Target, an antibiotic biosynthesis monooxygenase from Vibrio (possibly one domain of it): MDTVTLTGYIIVPSKQLAQVRAAMVRHIQLTRQESGCLSFTISQDQANPQKFYVNESFVDKAAFEFHQSRVKRSYWGRVSQDVERHYKINGLDGDKSNNKDR

Starting nanobody (VHH): QVQLVESGGGLAKPGGSLRLSCVATGTISSIYLYGWYRQAPGKDRELVAEILSSGRTYYADSVKGRFTISRDDAKNAVYLQMSDLKSEDTAVYYCNIDEYLVRDGTLRIRKYWGQGTRVTVSS

The predicted pose of the binder on its target:
Amino acid sequence: MDTVTLTGYIIVPSKQLAQVRAAMVRHIQLTRQESGCLSFTISQDQANPQKFYVNESFVDKAAFEFHQSRVKRSYWGRVSQDVERHYKINGLDGDKSNNKDR
Amino acid sequence: QVQLVESGGGLAKPGGSLRLSCVATGTISSIYLYGWYRQAPGKDRELVAEILSSGRTYYADSVKGRFTISRDDAKNAVYLQMSDLKSEDTAVYYCNIDEYLVRDGTLRIRKYWGQGTRVTVSS
Repeated sequence: MDTVTLTGYIIVPSKQLAQVRAAMVRHIQLTRQESGCLSFTISQDQANPQKFYVNESFVDKAAFEFHQSRVKRSYWGRVSQDVERHYKINGLDGDKSNNKDR
Repeated sequence: QVQLVESGGGLAKPGGSLRLSCVATGTISSIYLYGWYRQAPGKDRELVAEILSSGRTYYADSVKGRFTISRDDAKNAVYLQMSDLKSEDTAVYYCNIDEYLVRDGTLRIRKYWGQGTRVTVSS
């Protein structure tokens, strides 16, 4: 089972910054409580207060899938709808069987 | 891409049952979630049930104990067994896939929707 890692950053619209930052605290807490979460960090850029670096690690694909499902249903998921997301991910291999045989 | 075809909607009386079916065609990545949503007249679309590739499920509070979601990956199908139907279950029900695609390391999430199947519960 491959570890799933996600790195990157988000840009929070200025009008929503306070609300999203406030929601971020509980979001981190709940994510770190997921049994499949290996690490989870969000840190604000020192120069751009709207930019936050994200680093996540999950034990496998199922753990990442569970996290995405929980986020979709969470308060964080609701208040962060307009956040720009710029992510790179490793360990989440798509099914390449049919497309790869060409 | 992915195409979704729902069936099984119709008329039911309170306390009755219906089984919705949705068949997916096309190429799907190995990471995807099936969902059933519904939209009643004048209301926002809401998540009713979700089933993960691991088999783990989620249900909206309003349908817990009455609805059961299941999937058959051999047939690329998802089902919603609706029991003890109530008038507030009247809505258009939509099948959904959230597909997670990775190209050159970049994560992209695509959502696919069926056309909907109408469920009407009336006395």

The site covered a helical stretch of the target from K61 to R73, nearby strand residues including Y87, K88 and I89, and loop residue L92. The nanobody started with CDR1 and CDR2 against the helical stretch and CDR3 reaching across to the strand. Numbering is sequential along each chain, with no antibody scheme. Nothing was measured in a lab: the structures were computed, and each effect was judged from the modelled interface.

The first mutant combined G105->F and T106->G in CDR3, and its predicted affinity was much lower than the starting design's. G105 had made a backbone-to-backbone hydrogen bond with target I89, and T106 a hydrogen bond with target K88. The mutant could not be placed reliably on the target. Glycine allows backbone angles that phenylalanine disfavors, so the loop may have lost its shape, though either substitution could have been responsible.

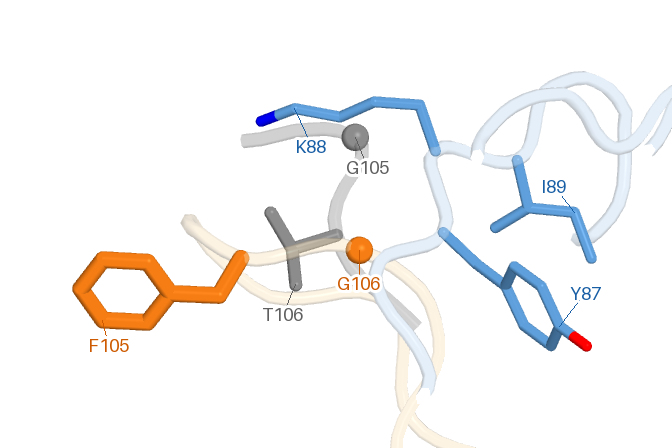
G105->F and T106->G laid onto the earlier pose by target Y87, K88 and I89, with old side chains gray, new ones orange and target residues blue. These views use one predicted model apiece and draw its polar contacts as dashes; the discussion ignores those that don't recur across predictions.

D104->E and I109->F, also in CDR3, gave a much higher predicted affinity. E104 kept the backbone hydrogen bond to target K88. Where I109 had only grazed target Q68, F109 lay against both Q68 and F64, so the larger ring plausibly filled spare room. Elsewhere, binder Y32 and Y100 gained contacts with target E65 and binder Y37 with target K72, while binder I31 and L33 lost theirs. Neither substitution was tested alone, and both were carried forward.

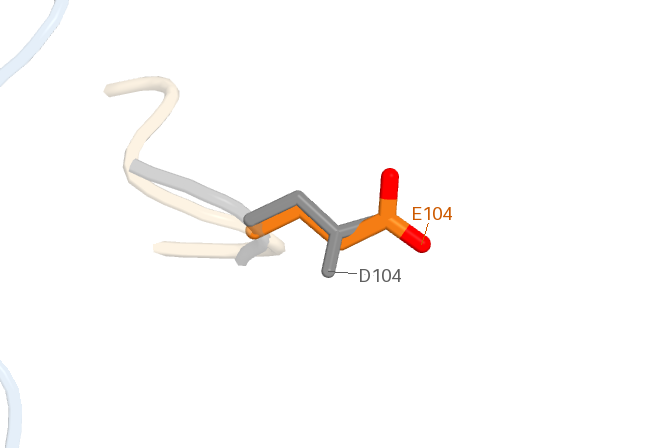
D104->E, with no target residue near enough to be drawn.

With R56->W in CDR2 and D98->F in CDR3, predicted affinity was about the same as for the best design so far. W56 rested against target F66, as the arginine had. F98 traded a salt bridge with target K72 for plain contact, and binder N96 lost its hydrogen bond to that lysine. Binder K111 also no longer sat close to K72, so lost attraction and relieved repulsion may have cancelled. The pair was not kept.

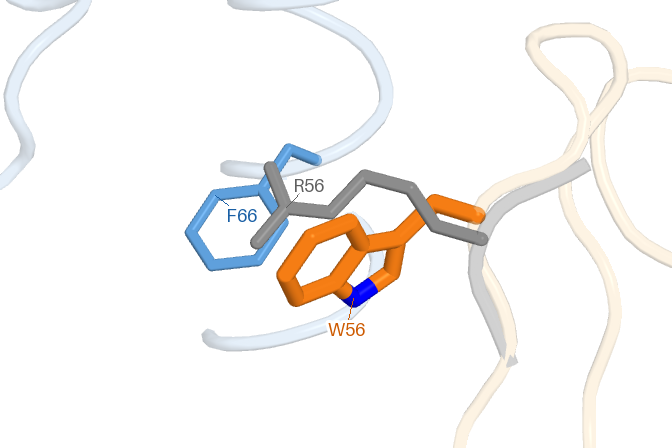
R56->W beside target F66.

R108->K in CDR3 left predicted affinity essentially unchanged. Neither side chain made a lasting contact with the target, and the positive charge was preserved. The best design so far stayed as it was.

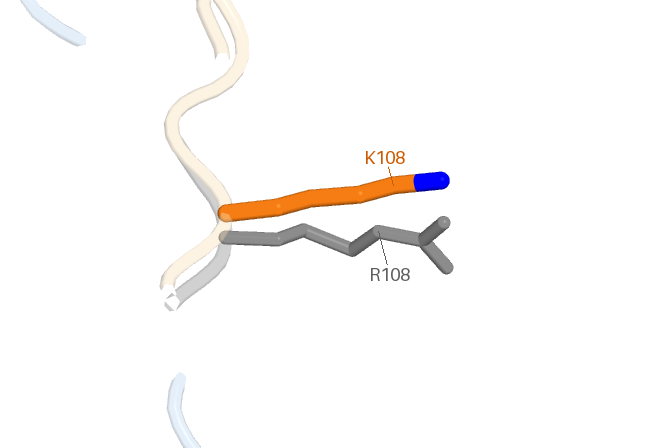
R108->K, with no target residue within drawing range.

E50->P in CDR2 lowered predicted affinity sharply and was dropped. E50 had hydrogen-bonded to target S69 and formed salt bridges with target K72 and R73. Proline can do neither and may also have distorted the binder's strand there. No dependable binding arrangement emerged.

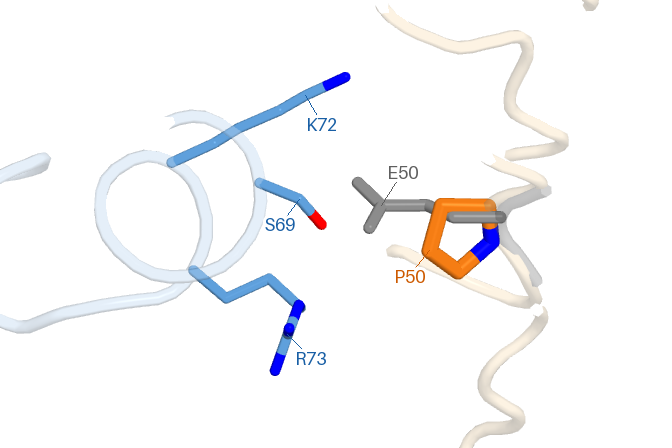
E50->P laid onto the earlier pose near target S69, K72 and R73.

For Y32->N in CDR1 with S53->R in CDR2, predicted affinity was far lower. Y32 had leaned on target E65 and Q68, and S53 had hydrogen-bonded to E65. The mutant's position on the target was uncertain, leaving no new contacts to interpret. Losing the ring could have cost surface contact, and arginine may have been too bulky despite its suitable charge. Neither was retained.

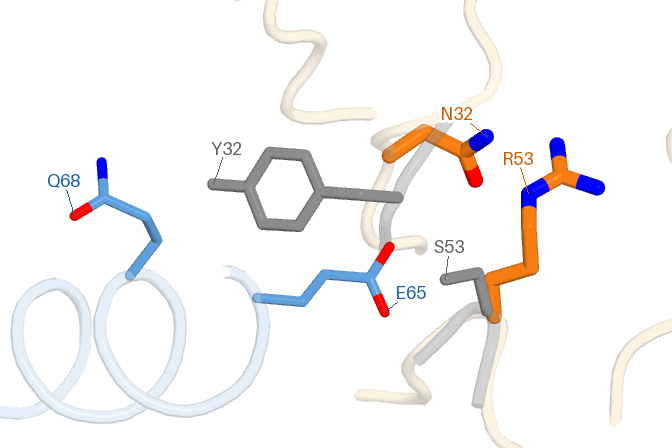
Y32->N and S53->R with target E65 and Q68.

Next came L52->D in CDR2 together with R108->K, and predicted affinity was higher. L52 had sat against target F66 and S69, which D52 only brushed, and K108 again had no stable partner. Binder L33 gained contact with target K72 and binder L107 with target F64, while binder E50 lost its hydrogen bond to S69. Since R108->K alone had been neutral, the aspartate was the likelier cause. Its direct contacts did not explain the gain, but negative charge may suit the neighborhood of target K72 and R73. Both substitutions joined the best design so far.

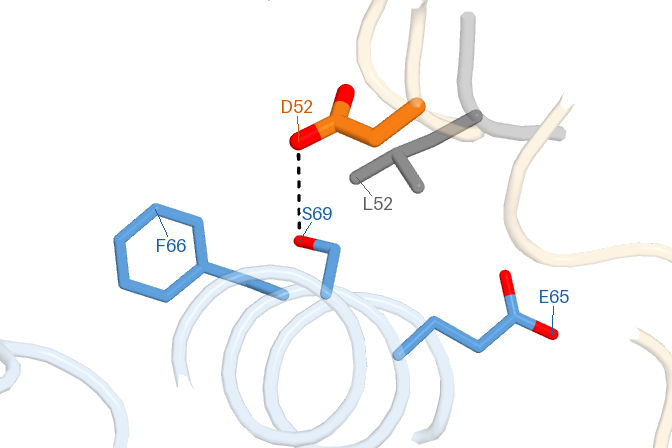
L52->D near target E65, F66 and S69.

K111->S in CDR3 raised predicted affinity. The lysine had put a positive charge close to target K72, whereas the small, neutral serine hardly reached it. With no other contact changes, relief of repulsion was the simplest explanation. S111 was kept.

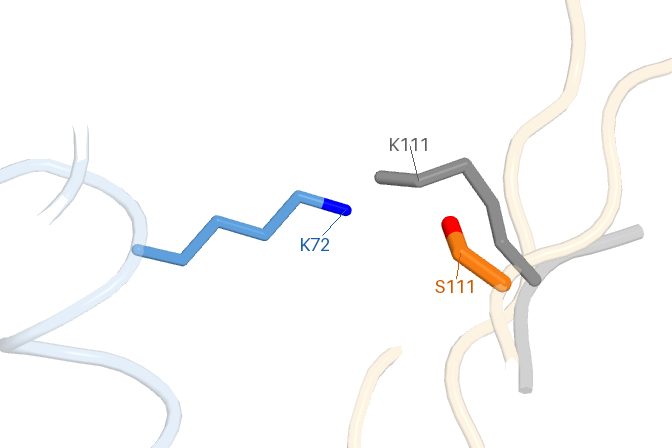
K111->S next to target K72.

Predicted affinity was higher with E50->D and Y58->E, both in CDR2. The shorter D50 preserved the salt bridge to target R73, and E58 lay against that arginine as the tyrosine had. The binder shifted on the target, giving binder D52 a hydrogen bond to target S69 and taking framework residue L47 away from R73. Shorter side chains may have let CDR2 settle better around the arginine. The two were carried forward together.

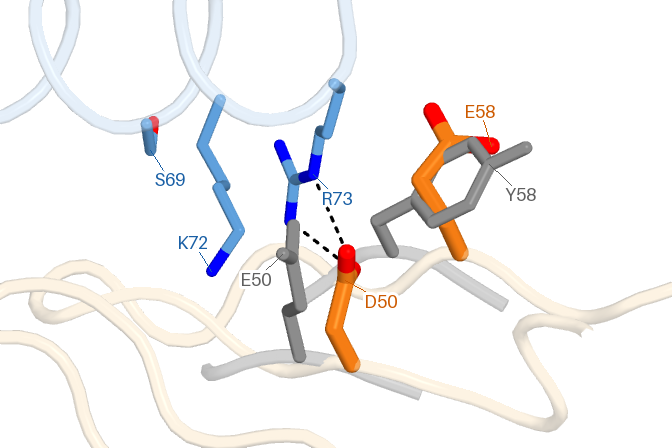
E50->D and Y58->E around target S69, K72 and R73.

Pairing D50->E with V102->I in CDR3 made predicted affinity much lower. E50 lost the salt bridge to target R73 and only skimmed it and S69. Binder D52 also lost its bond to S69, and binder E58 its contact with R73. I102 kept the valine's contact with target I89 and added L92 and D95. The losses clustered in CDR2, suggesting that glutamate, workable earlier, was too long for the shifted arrangement, although the isoleucine could not be ruled out. Both were discarded.

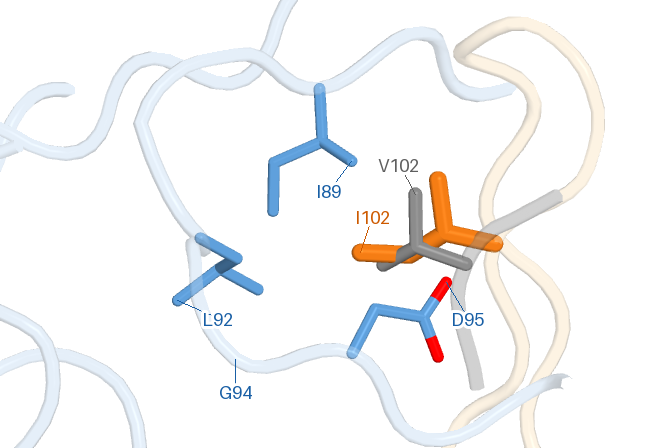
V102->I by target I89, L92, G94 and D95.

The mutant carrying D52->E and F109->M had lower predicted affinity. E52 retained the salt bridge that D52 by then made with target R73, but lost the hydrogen bond to target S69. M109 still met target Q68 but missed Y87, which the phenylalanine had reached. Binder Y32, L33 and Y100 each lost some contact too, while binder D98 lay more closely against target K72. Charge and hydrophobicity were conserved, so shape probably mattered at one or both positions. D52 and F109 stayed.

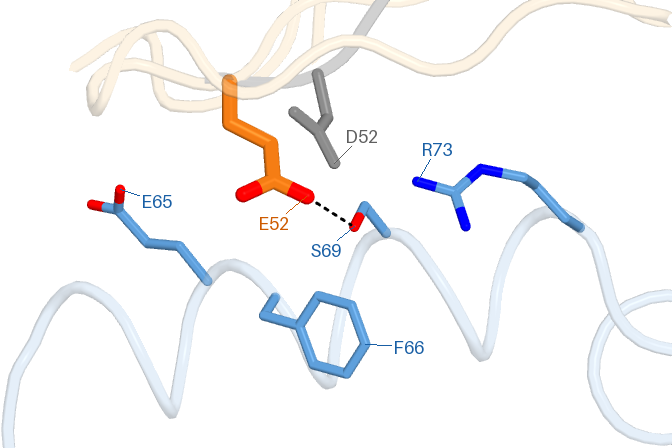
D52->E near target E65, F66, S69 and R73.

L33->M in CDR1 plus Y100->A in CDR3 reduced predicted affinity. M33 kept the leucine's contacts with target S69 and K72 and added R73. Y100 had spanned target F64, E65 and L92 and hydrogen-bonded to E65, but alanine managed only a faint contact with F64, which binder L107 also stopped touching. New contacts elsewhere, including a hydrogen bond from binder S30 to E65, did not compensate. Removing the ring seemed the likelier cause, and the pair was set aside.

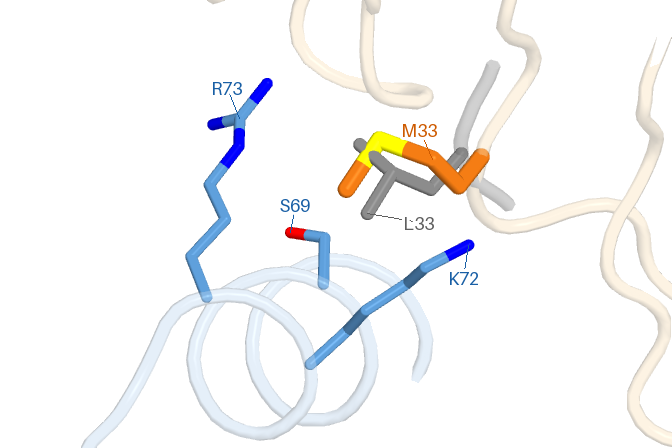
L33->M beside target S69, K72 and R73.

S30->G in CDR1 made no real difference to predicted affinity. The serine had been on the fringe of target K61 and E65, and glycine made no consistent contact, so there was apparently little to lose. S30 remained.

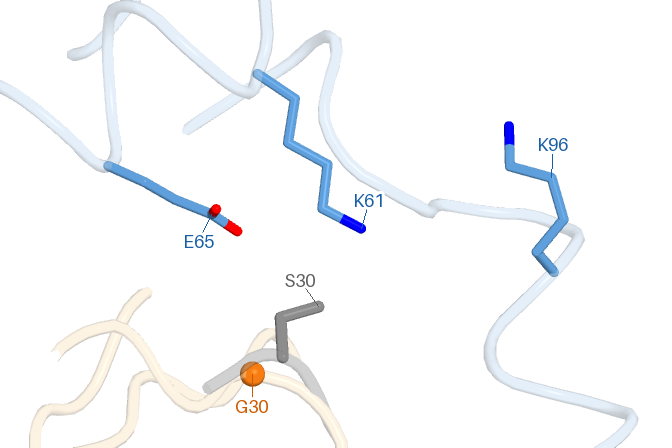
S30->G with target K61, E65 and K96.

After Y32->T in CDR1 and V102->K in CDR3, predicted affinity was much lower. Y32 had covered target E65, Q68 and S69, and V102 had touched target I89. The mutant yielded no trustworthy complex and was dropped. Threonine probably could not cover the same surface, and lysine brought a charge to a hydrophobic contact. Both mutants that shrank Y32 thus fared badly, though each carried a second substitution.

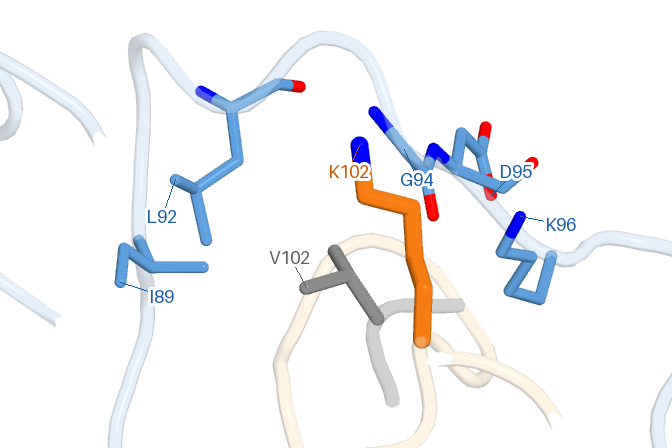
V102->K laid onto the earlier pose by target I89, L92, G94, D95 and K96.

R56->K in CDR2 with T106->F in CDR3 gave a similar predicted affinity and was not adopted. K56 lost the contact with target F66 but kept a backbone hydrogen bond to target R73. F106 lay along target K88 instead of hydrogen-bonding to it. The threonine's bond therefore looked replaceable, which cast more suspicion on G105->F in the first mutant.

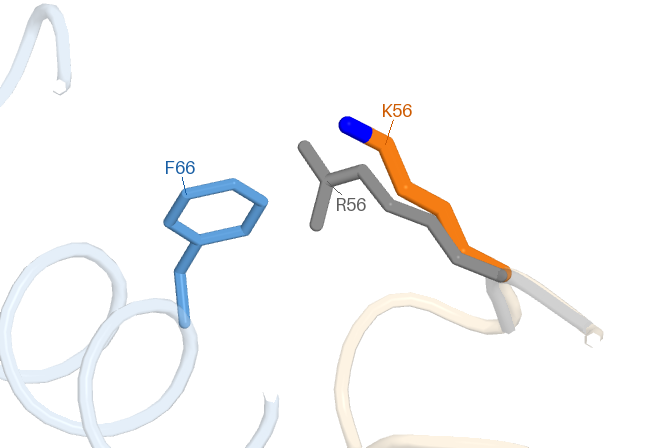
R56->K beside target F66.

The CDR3 substitutions N96->F and D98->I sent predicted affinity far lower. Binder N96 had hydrogen-bonded to target K72 and D98 had formed a salt bridge with it, and the mutant's binding position was unresolved. Both bonds had also vanished in the D98->F mutant without a net penalty, so their loss alone was an incomplete explanation. The bulk of F96 or the branching of I98 may have fitted poorly. Neither was kept.

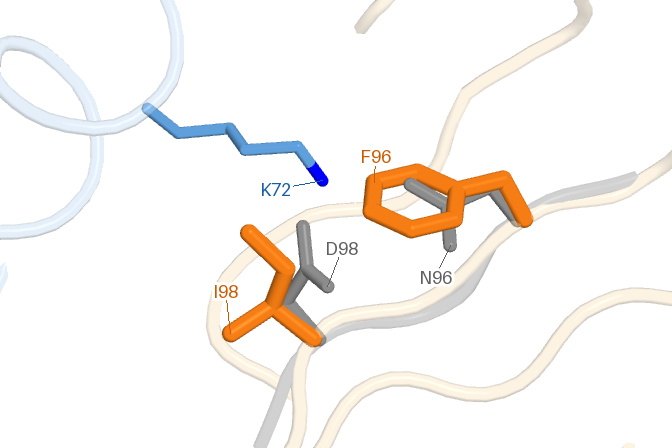
N96->F and D98->I laid onto the earlier pose at target K72.

With T27->I in CDR1 and E58->Q in CDR2, predicted affinity held roughly level, and the pair was not taken up. Position 27 had no persistent target contact either way, and Q58 rested against target R73 just as E58 had. The charge at 58 therefore seemed dispensable.

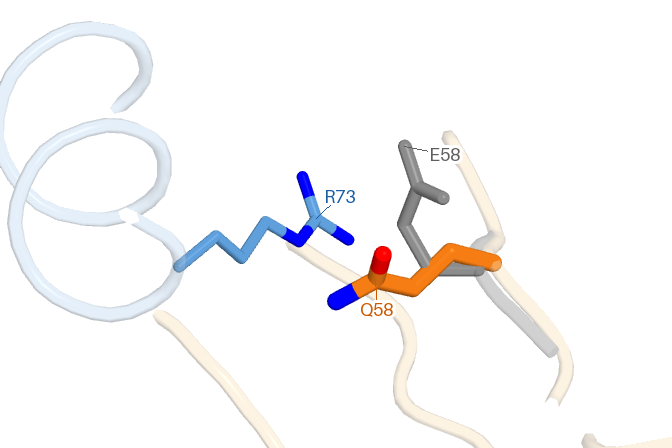
E58->Q next to target R73.

The best design overall carried E50->D, L52->D, Y58->E, D104->E, R108->K, I109->F and K111->S. Its interface was modelled with confidence, and its predicted affinity was much higher than the starting nanobody's.

Final sequence: QVQLVESGGGLAKPGGSLRLSCVATGTISSIYLYGWYRQAPGKDRELVADIDSSGRTEYADSVKGRFTISRDDAKNAVYLQMSDLKSEDTAVYYCNIDEYLVREGTLKFRSYWGQGTRVTVSS

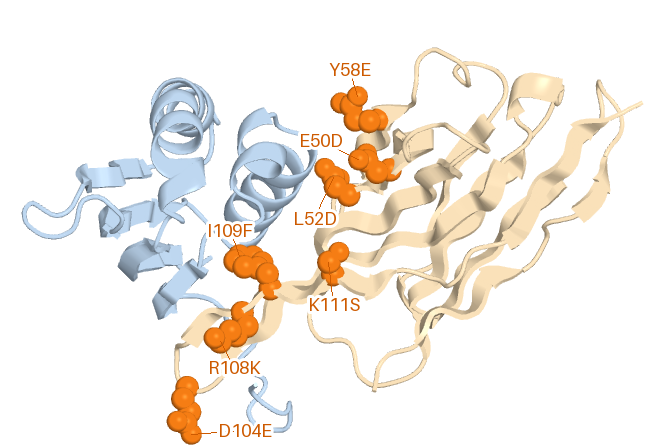
The whole final complex, with the target pale blue, the binder pale orange and side chains that differ from the start as orange spheres.

Against this target, the predictions favored short acidic side chains at binder positions 50 and 52, both pairing with target R73 and D52 also bonding to target S69. Near target K72 they favored a small neutral residue at 111 and retention of N96 and D98, although phenylalanine at 98 was tolerated in one pairing. They also favored aromatic rings at 32, 100 and 109, covering target F64, E65, Q68 and Y87, with S53 bonding to E65. Along the target strand, the best model used G105 and L107 for backbone bonds to I89 and Y87, with hydrophobic V102 and L107 against I89. Binder positions 27, 30, 56, 58, 106 and 108 appeared more forgiving.

The predictions argued against positive charge at 111 and proline at 50. On the weaker evidence of paired substitutions, they also disfavored lengthening the two CDR2 aspartates, shrinking the aromatics, placing lysine at 102 and adding bulk at 53, 96 or 105.